# Tuning a minibinder against a MoaD-related protein

The target was the molybdopterin cofactor biosynthesis MoaD-related C-terminal domain-containing protein from Candidatus Chloroploca, possibly just one domain of it.

Target sequence: MNTINFDEPIRAVPLWLLRAYLEELGGTLEGDYAVRGTDWYAYLTQLHDYEVGSLRIGQVYIAFEGDTNALQPIRDGLTVKLQTRGGG

Starting binder: QFLSKKEEEERLRGRAKDIVIMVLLKNKESVLAEYRKDPEKATQKFLAKVAEILAKNAKNPEYRKIFEFYQKNIKEERKFSEEEIKELEKHQ

Co-folded model of the target and the binder:
């Protein structure tokens, strides 16, 4: 089982898809770069700088805010989505 | 709120291409090995893999829309996939 380290940017997964996953986990989209849940908040930053040959791989950093107990299910759920739906 | 048909197609085309690139990078070694043996067959298998991932996730309404777009536009998606696989192969 691959463990996702959310202190690092997520590679090769588009920002729109990460927003969709967080929405599925109960979040409400707030513009293009944020998702708000009942007890948590996620802000997504699109980063540029990873390339494989001429292919550009997006990197997205997610800054989570919220109580540790509220965040753990969100991180676990996101990990499962990343591992089972591509990108993981 | 409301997108024209053209705007919605452009949105879905962009997202389909994002998914193609995501799947390609995740399966890079196997795709390239197959491509070197038989480019046409490798491309066909890759397109099927993308379709499989989209279909598997079609409970999500956005994946379902992308899947339907992808299937309807398979000729364009084949061309795009061939271009990306070839580009990846050049930079091995």
């Amino acid at each position: 089982m691959n463990t996702i380290n959310f202190d690092e940017p997520i590679r090769a997964v588009p920002l729109w898809l990460l927003r969709a996953y967080l929405e599925e986990l109960g979040g409400t989209l707030e513009g293009d770069y944020a998702v708000r849940g009942t007890d948590w908040y996620a802000y997504l930053t699109q980063l540029h700088d990873y390339e494989v040959g001429s292919l550009r791989i997006g990197q997205v950093y997610i800054a989570f805010e919220g109580d540790t107990n509220a965040l753990q299910p969100i991180r676990d759920g996101l990990t499962v989505k990343l591992q089972t739906r591509g990108g993981g | 709120q409301f997108l024209s048909k053209k705007e919605e197609e452009e949105r879905l085309r962009g997202r389909a291409k994002d998914i193609v690139i995501m799947v390609l990078l995740k399966n890079k070694e196997s795709v390239l090995a197959e491509y070197r043996k038989d480019p046409e067959k490798a491309t066909q298998k890759f397109l099927a893999k993308v379709a499989e991932i989209l279909a598997k996730n079609a409970k999500n309404p956005e994946y379902r829309k992308i899947f339907e777009f992808y299937q309807k536009n398979i000729k364009e998606e084949r061309k795009f996939s061939e271009e990306e696989i070839k580009e990846l192969e050049k930079h091995q």

Nothing was tested at the bench, so every structure and every change in binding below is a computed prediction.

Round 1. E84Q removed a charge from the binder's third helix, where E84 only grazed the target's L55. Following this mutation, the binder was predicted to hold the target more tightly than the starting design did, and it became the reference, the design to beat. Q84 settled against L55, perhaps because a neutral amide sits more comfortably beside a leucine than a carboxylate does. Elsewhere, binder M22 reached target A12 and binder K49 and I53 met target G87, while binder N57 stopped packing against target R85.

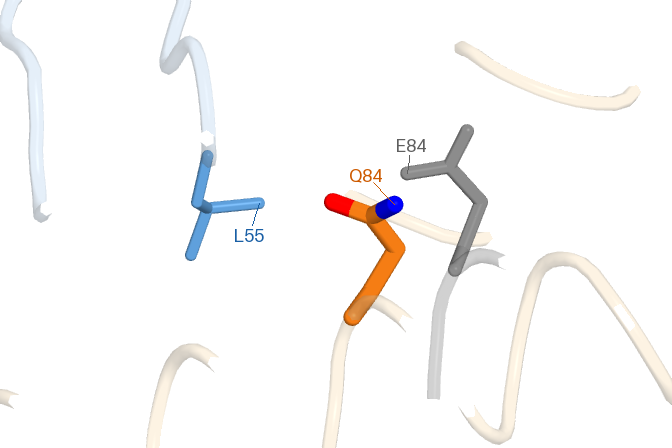
Binder mutation E84Q beside target L55, with the old side chain gray, the new one orange and target residues blue. Throughout, dashed lines are the polar contacts of just the one model drawn; some don't hold up in repeat predictions, and the text doesn't count them.

Round 2. V23Y placed a large aromatic ring in the binder's first helix, where valine had lightly brushed target G86. Predicted binding deteriorated sharply against the reference. The variant had no reliable pose, so its contacts could not be read, but tyrosine may have been too bulky beside the target's glycine-rich tail.

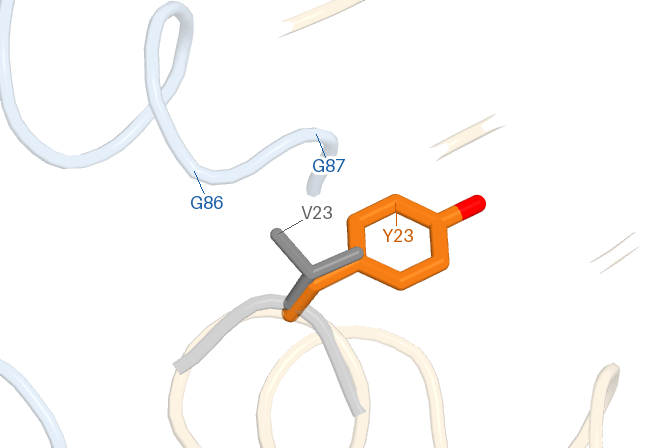
V23Y overlaid on the reference pose, near target G86 and G87.

Round 3. M22I changed a first-helix methionine that lay against target A12, V13 and L17. My read of the prediction was a probable large loss in affinity. No dependable complex emerged. Isoleucine is also hydrophobic, but it is shorter and branches next to the backbone, so it may not have reached across this patch.

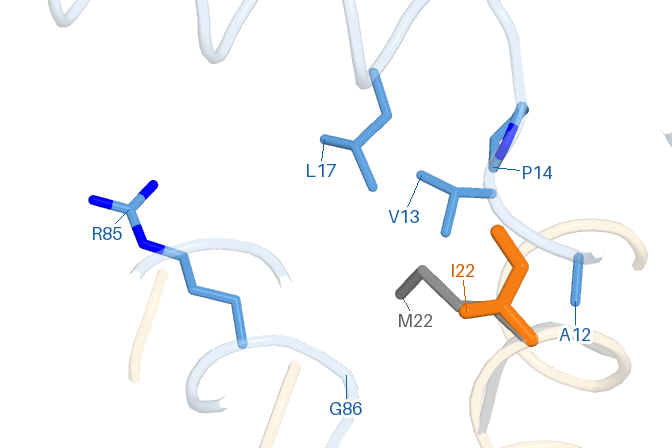
M22I overlaid on the reference pose, with target A12, V13, P14 and L17.

Round 4. K26L replaced a first-helix lysine that rested on target G86. With this mutation built in, the target was expected to find the binder a far looser partner, and the binder could not be placed with confidence. Leucine lacks the terminal amine that lets lysine donate hydrogen bonds, a plausible handicap beside exposed backbone carbonyls.

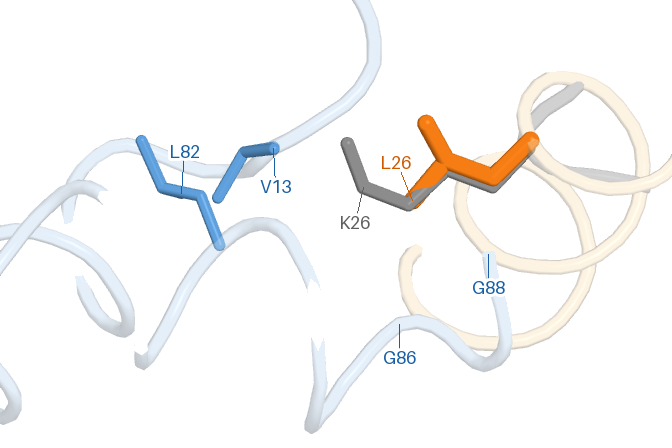
K26L overlaid on the reference pose, near target V13, L82, G86 and G88.

Round 5. L25I swapped one isomer for another in the first helix, where leucine touched target A12 and I57. Following the mutation, modelled binding was enhanced, and this design, which retained Q84, became the reference. I25 touched the same two residues, so the contacts did not explain the gain; a subtly better fit is one possibility.

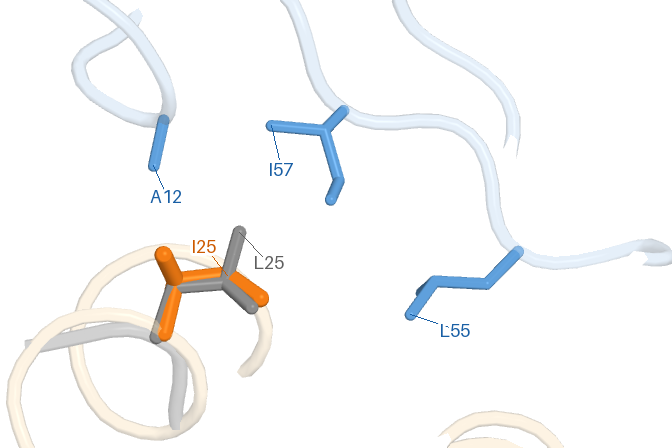
L25I with target A12, L55 and I57.

Round 6. M22L returned to the binder methionine lying on target A12, V13 and L17. The resulting binder was predicted to bind much less tightly than the reference and had no trustworthy pose. Leucine branches farther from the backbone than isoleucine, yet it fared poorly too, suggesting that the site favored methionine's long, flexible, unbranched chain.

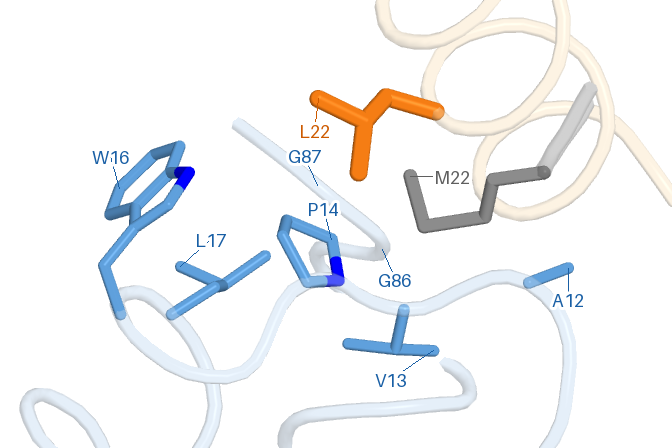
M22L among target A12, V13, P14, W16 and L17.

Round 7. N27Q lengthened a first-helix side chain that hydrogen-bonded to the backbone of target G86. Computed binding fell far below that of the reference, and the placement became uncertain. Hydrogen bonds depend on distance and angle, and one extra methylene probably carried the amide out of position.

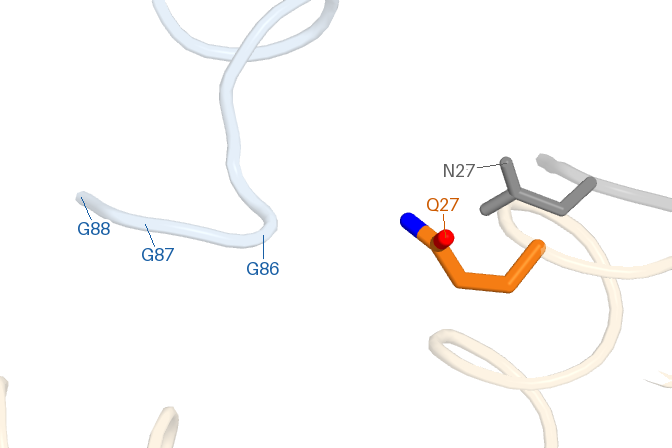
N27Q beside target G86, G87 and G88.

Round 8. I25F put a ring where the binder's isoleucine met target A12 and I57. The prediction read as probably no real difference in affinity, so I25 stayed. F25 kept both contacts and added target R11. The site apparently had room for a larger hydrophobe, but an extra contact did not amount to an advantage.

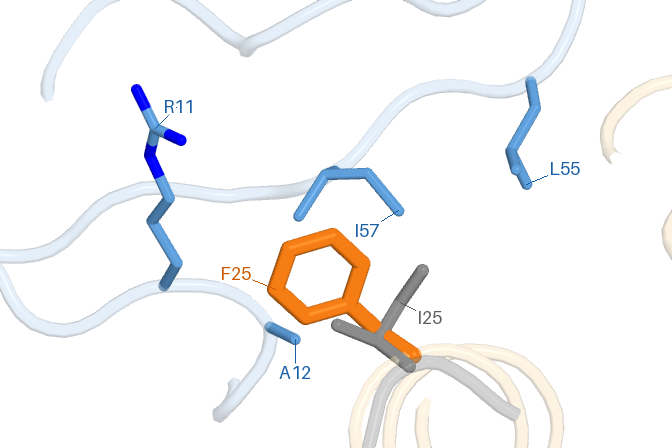
I25F with target R11, A12, L55 and I57.

Round 9. D18M replaced a first-helix aspartate that packed against target P14 and hydrogen-bonded to W16. The target was predicted to find this variant a much looser partner, and no convincing pose was found. Methionine is a poor hydrogen-bond acceptor, so it likely could not preserve the link to W16.

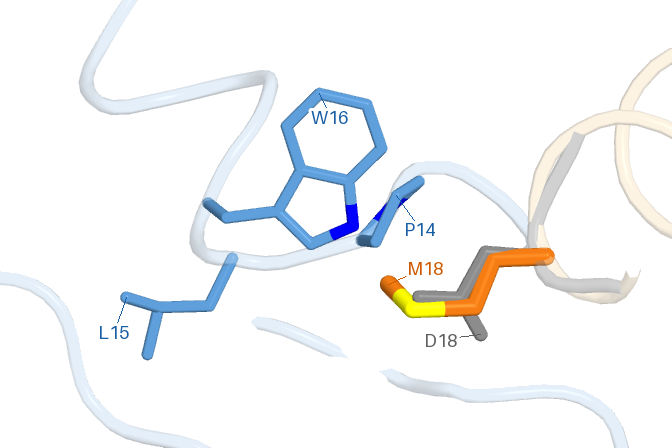
D18M overlaid on the reference pose, by target P14, L15 and W16.

Round 10. M22Q offered a polar side chain in place of the binder methionine contacting target A12, V13 and L17. Following the mutation, predicted binding was greatly reduced, with no settled complex. Glutamine approximates methionine's length, so the position seemed to need nonpolar character as well as reach.

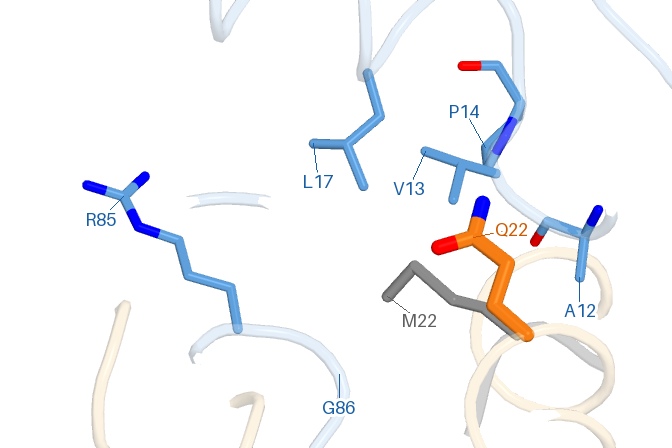
M22Q overlaid on the reference pose, with target A12, V13, P14 and L17.

Round 11. I19E introduced a charge where a first-helix isoleucine leaned on target W16. This binder was expected to grip the target far less tightly, and its position was left unresolved. Glutamate is costly to strip of water and was probably a poor replacement for hydrocarbon against the tryptophan.

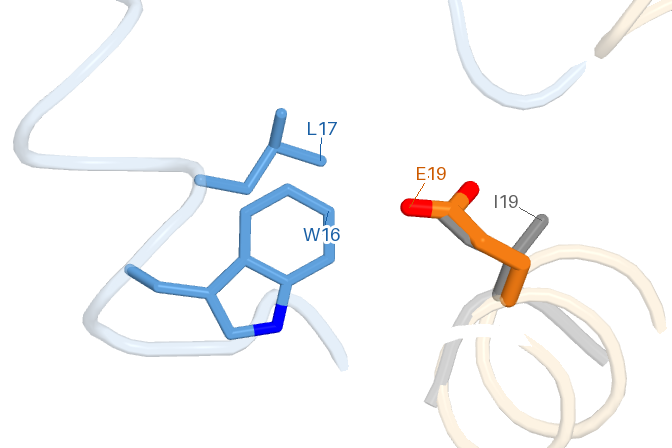
I19E overlaid on the reference pose, beside target W16 and L17.

Round 12. I21A trimmed a first-helix residue that made only glancing contact with target A12, L55, R56 and I57. Modelled binding deteriorated severely. A21 had no consistent contact with the target, and the binder shifted. Binder K26 lost a hydrogen bond to the backbone of target Q83, and binder E87 lost both its packing and its backbone hydrogen bond at target S54. Isoleucine's bulk may have braced the arrangement despite its light contacts.

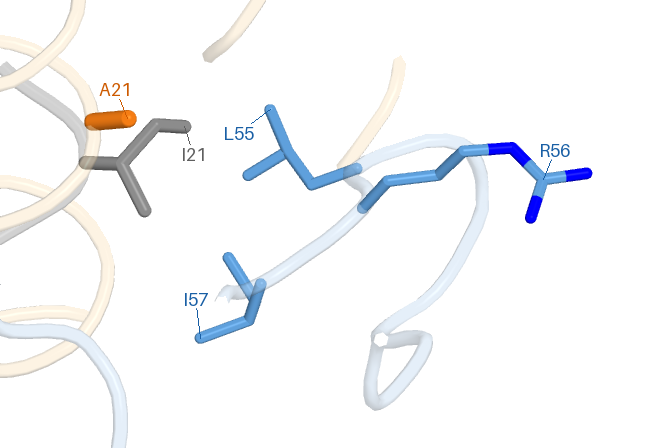
I21A near target L55, R56 and I57.

Round 13. D18T put a hydroxyl-bearing residue in place of the binder aspartate that touched target P14 and hydrogen-bonded to W16. I read the prediction as a likely steep drop in affinity, and there was no credible pose to inspect. With both methionine and threonine faring badly, the site appeared to favor the charge and geometry of a carboxylate.

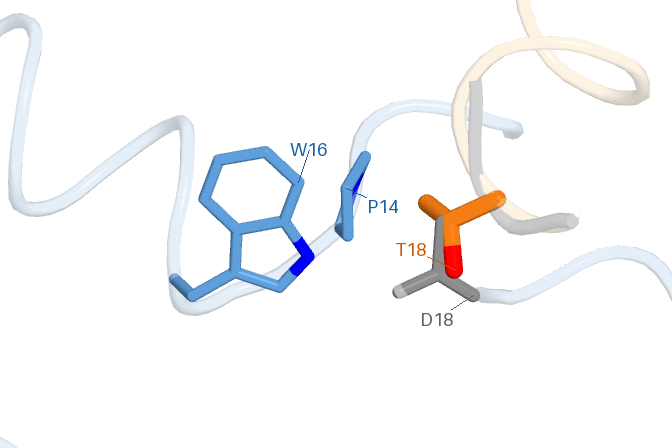
D18T overlaid on the reference pose, by target P14 and W16.

Round 14. Y63L removed a third-helix aromatic ring that rested against target L17. The target was expected to find this binder an essentially unchanged partner, and Y63 was retained. L63 touched both W16 and L17. Meanwhile, binder N57 regained its packing against target R85 and binder I53 lost contact with target G86. Hydrophobic cover seemed sufficient here, with or without a ring.

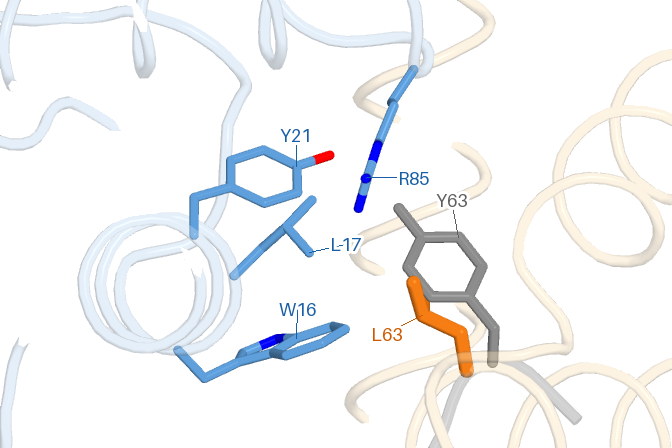
Y63L with target W16, L17, Y21 and R85.

Round 15. H91E changed a histidine near the end of the third helix that lay against target V52 and G53. Following the mutation, computed binding was much weaker and the pose unreliable. Losing the ring's flat packing surface may have been responsible, and repulsion from the target's neighboring E51 could have contributed.

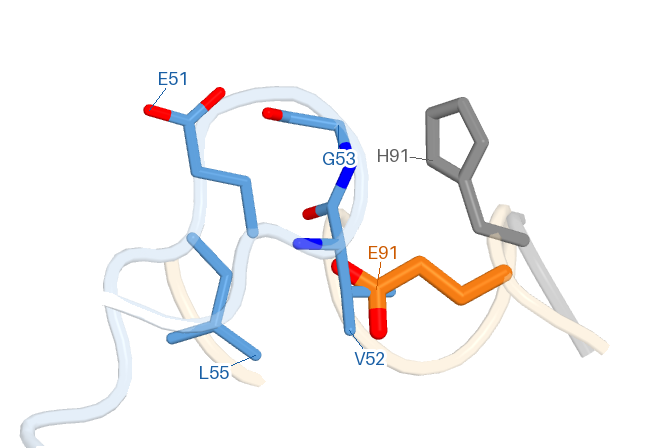
H91E overlaid on the reference pose, near target E51, V52, G53 and L55.

Round 16. M22D set a short, charged side chain where the binder's methionine covered target A12, V13 and L17. The variant was predicted to bind far less tightly, without a well-defined complex. Aspartate offered neither reach nor hydrophobicity, consistent with the reading of the earlier substitutions at this position.

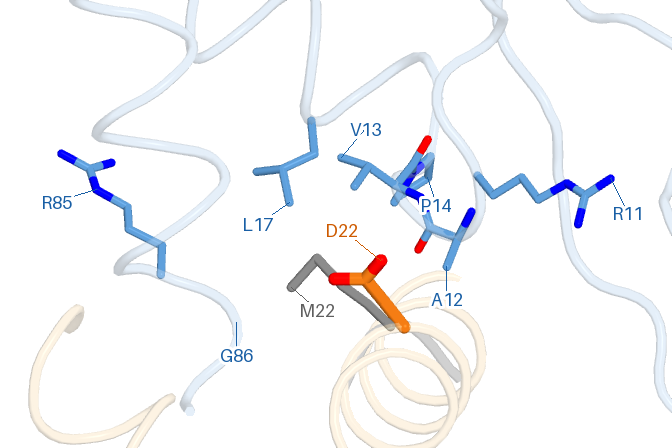
M22D overlaid on the reference pose, with target A12, V13, P14 and L17.

Round 17. K49D reversed the charge of a second-helix residue that touched target G87. Predicted binding worsened greatly against the reference, and the binder had no secure placement. That single contact explained little. Aspartate may have been too short, or it may have been repelled by the carboxylate ending the modelled target chain at G88.

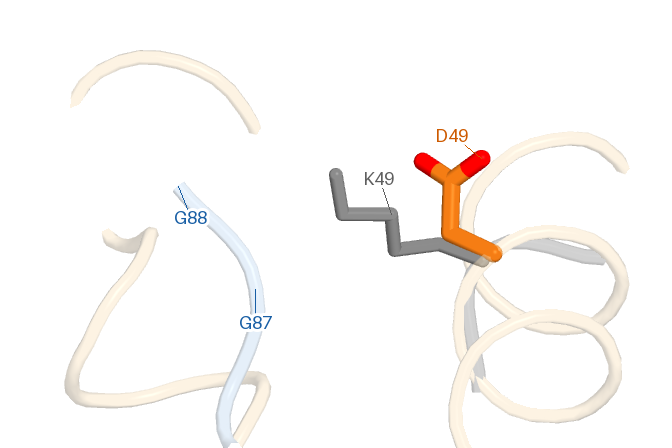
K49D overlaid on the reference pose, beside target G87 and G88.

Round 18. I53D put an acid in the second helix, where isoleucine lay on target G86 and G87. My reading of the prediction was a probable gain in affinity, and the design became the reference. D53 packed against target R85 and G86, formed a salt bridge with R85 and hydrogen-bonded to the G86 backbone. Nearby, binder V23 closed onto G86, K26 gained a hydrogen bond to the R85 backbone, and N57 packed against R85. The carboxylate likely paid off because it found both an opposite charge and a backbone donor, which isoleucine could not use.

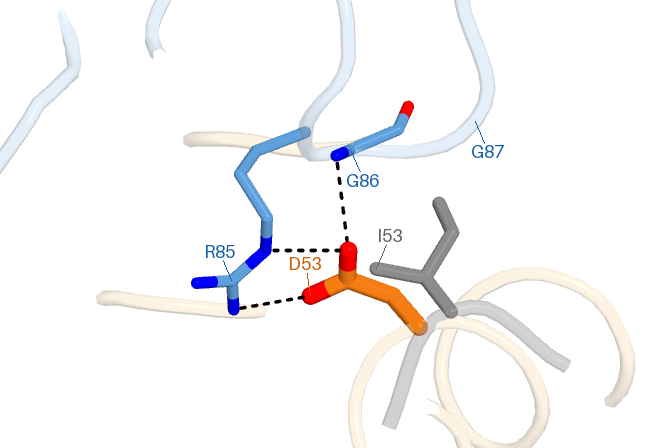
I53D with target R85, G86 and G87.

Round 19. V23I added a methylene to the first-helix valine, which by then sat against target G86. The target was predicted to find this binder about as tight a partner as the reference, so V23 stayed. I23 only skimmed G86. Taken with the tyrosine result, this suggested that the position tolerated a little extra bulk but not a large ring.

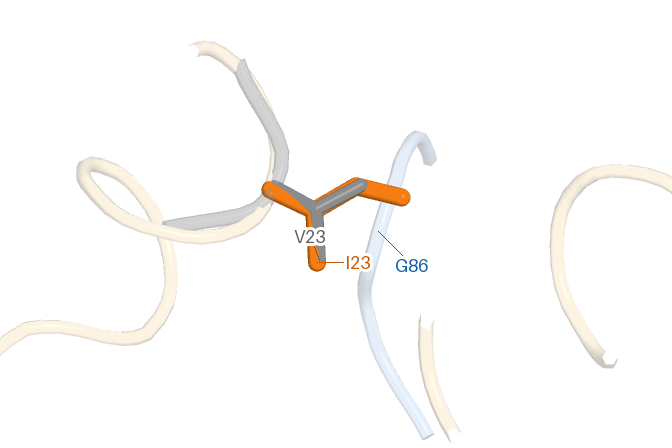
V23I beside target G86.

The best design overall came from round 18 and carried E84Q, L25I and I53D. Its predicted binding was far better than that of the starting design, and its interface was modelled with confidence.

Final binder: QFLSKKEEEERLRGRAKDIVIMVLIKNKESVLAEYRKDPEKATQKFLAKVAEDLAKNAKNPEYRKIFEFYQKNIKEERKFSEEQIKELEKHQ

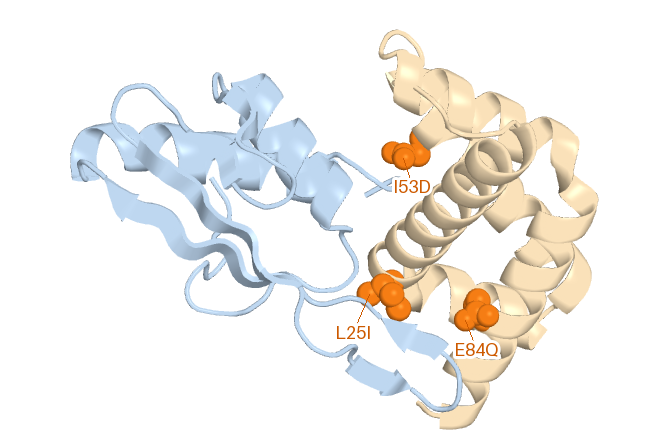
The whole final complex, with the target pale blue, the binder pale orange and the side chains that differ from the start as orange spheres.

The predictions favored a first helix closely fitted to the target's A12 to L17 stretch. That meant methionine at binder position 22, aspartate at 18 to hydrogen-bond with target W16, and a hydrophobe at 19 against the same tryptophan. Isoleucine's bulk was preferred to alanine at 21, while isoleucine or phenylalanine served at 25, against target A12 and I57.

Along the target's tail, the predictions favored precisely placed polar groups: binder D53 paired with R85, K26 bonded to the backbone of L82, Q83 and R85, and N27 bonded to that of G86. Valine or isoleucine suited binder position 23. On the third helix, neutral Q84 was favored against target L55 and H91 against V52 and G53, with either tyrosine or leucine at 63 covering L17.

The changes to avoid, by these predictions, were acids at binder positions 19, 22, 49 and 91, a large ring at 23, leucine at 26, and even conservative-looking swaps at 22 and 27. A new negative charge was favored only where the target offered it a partner, at R85.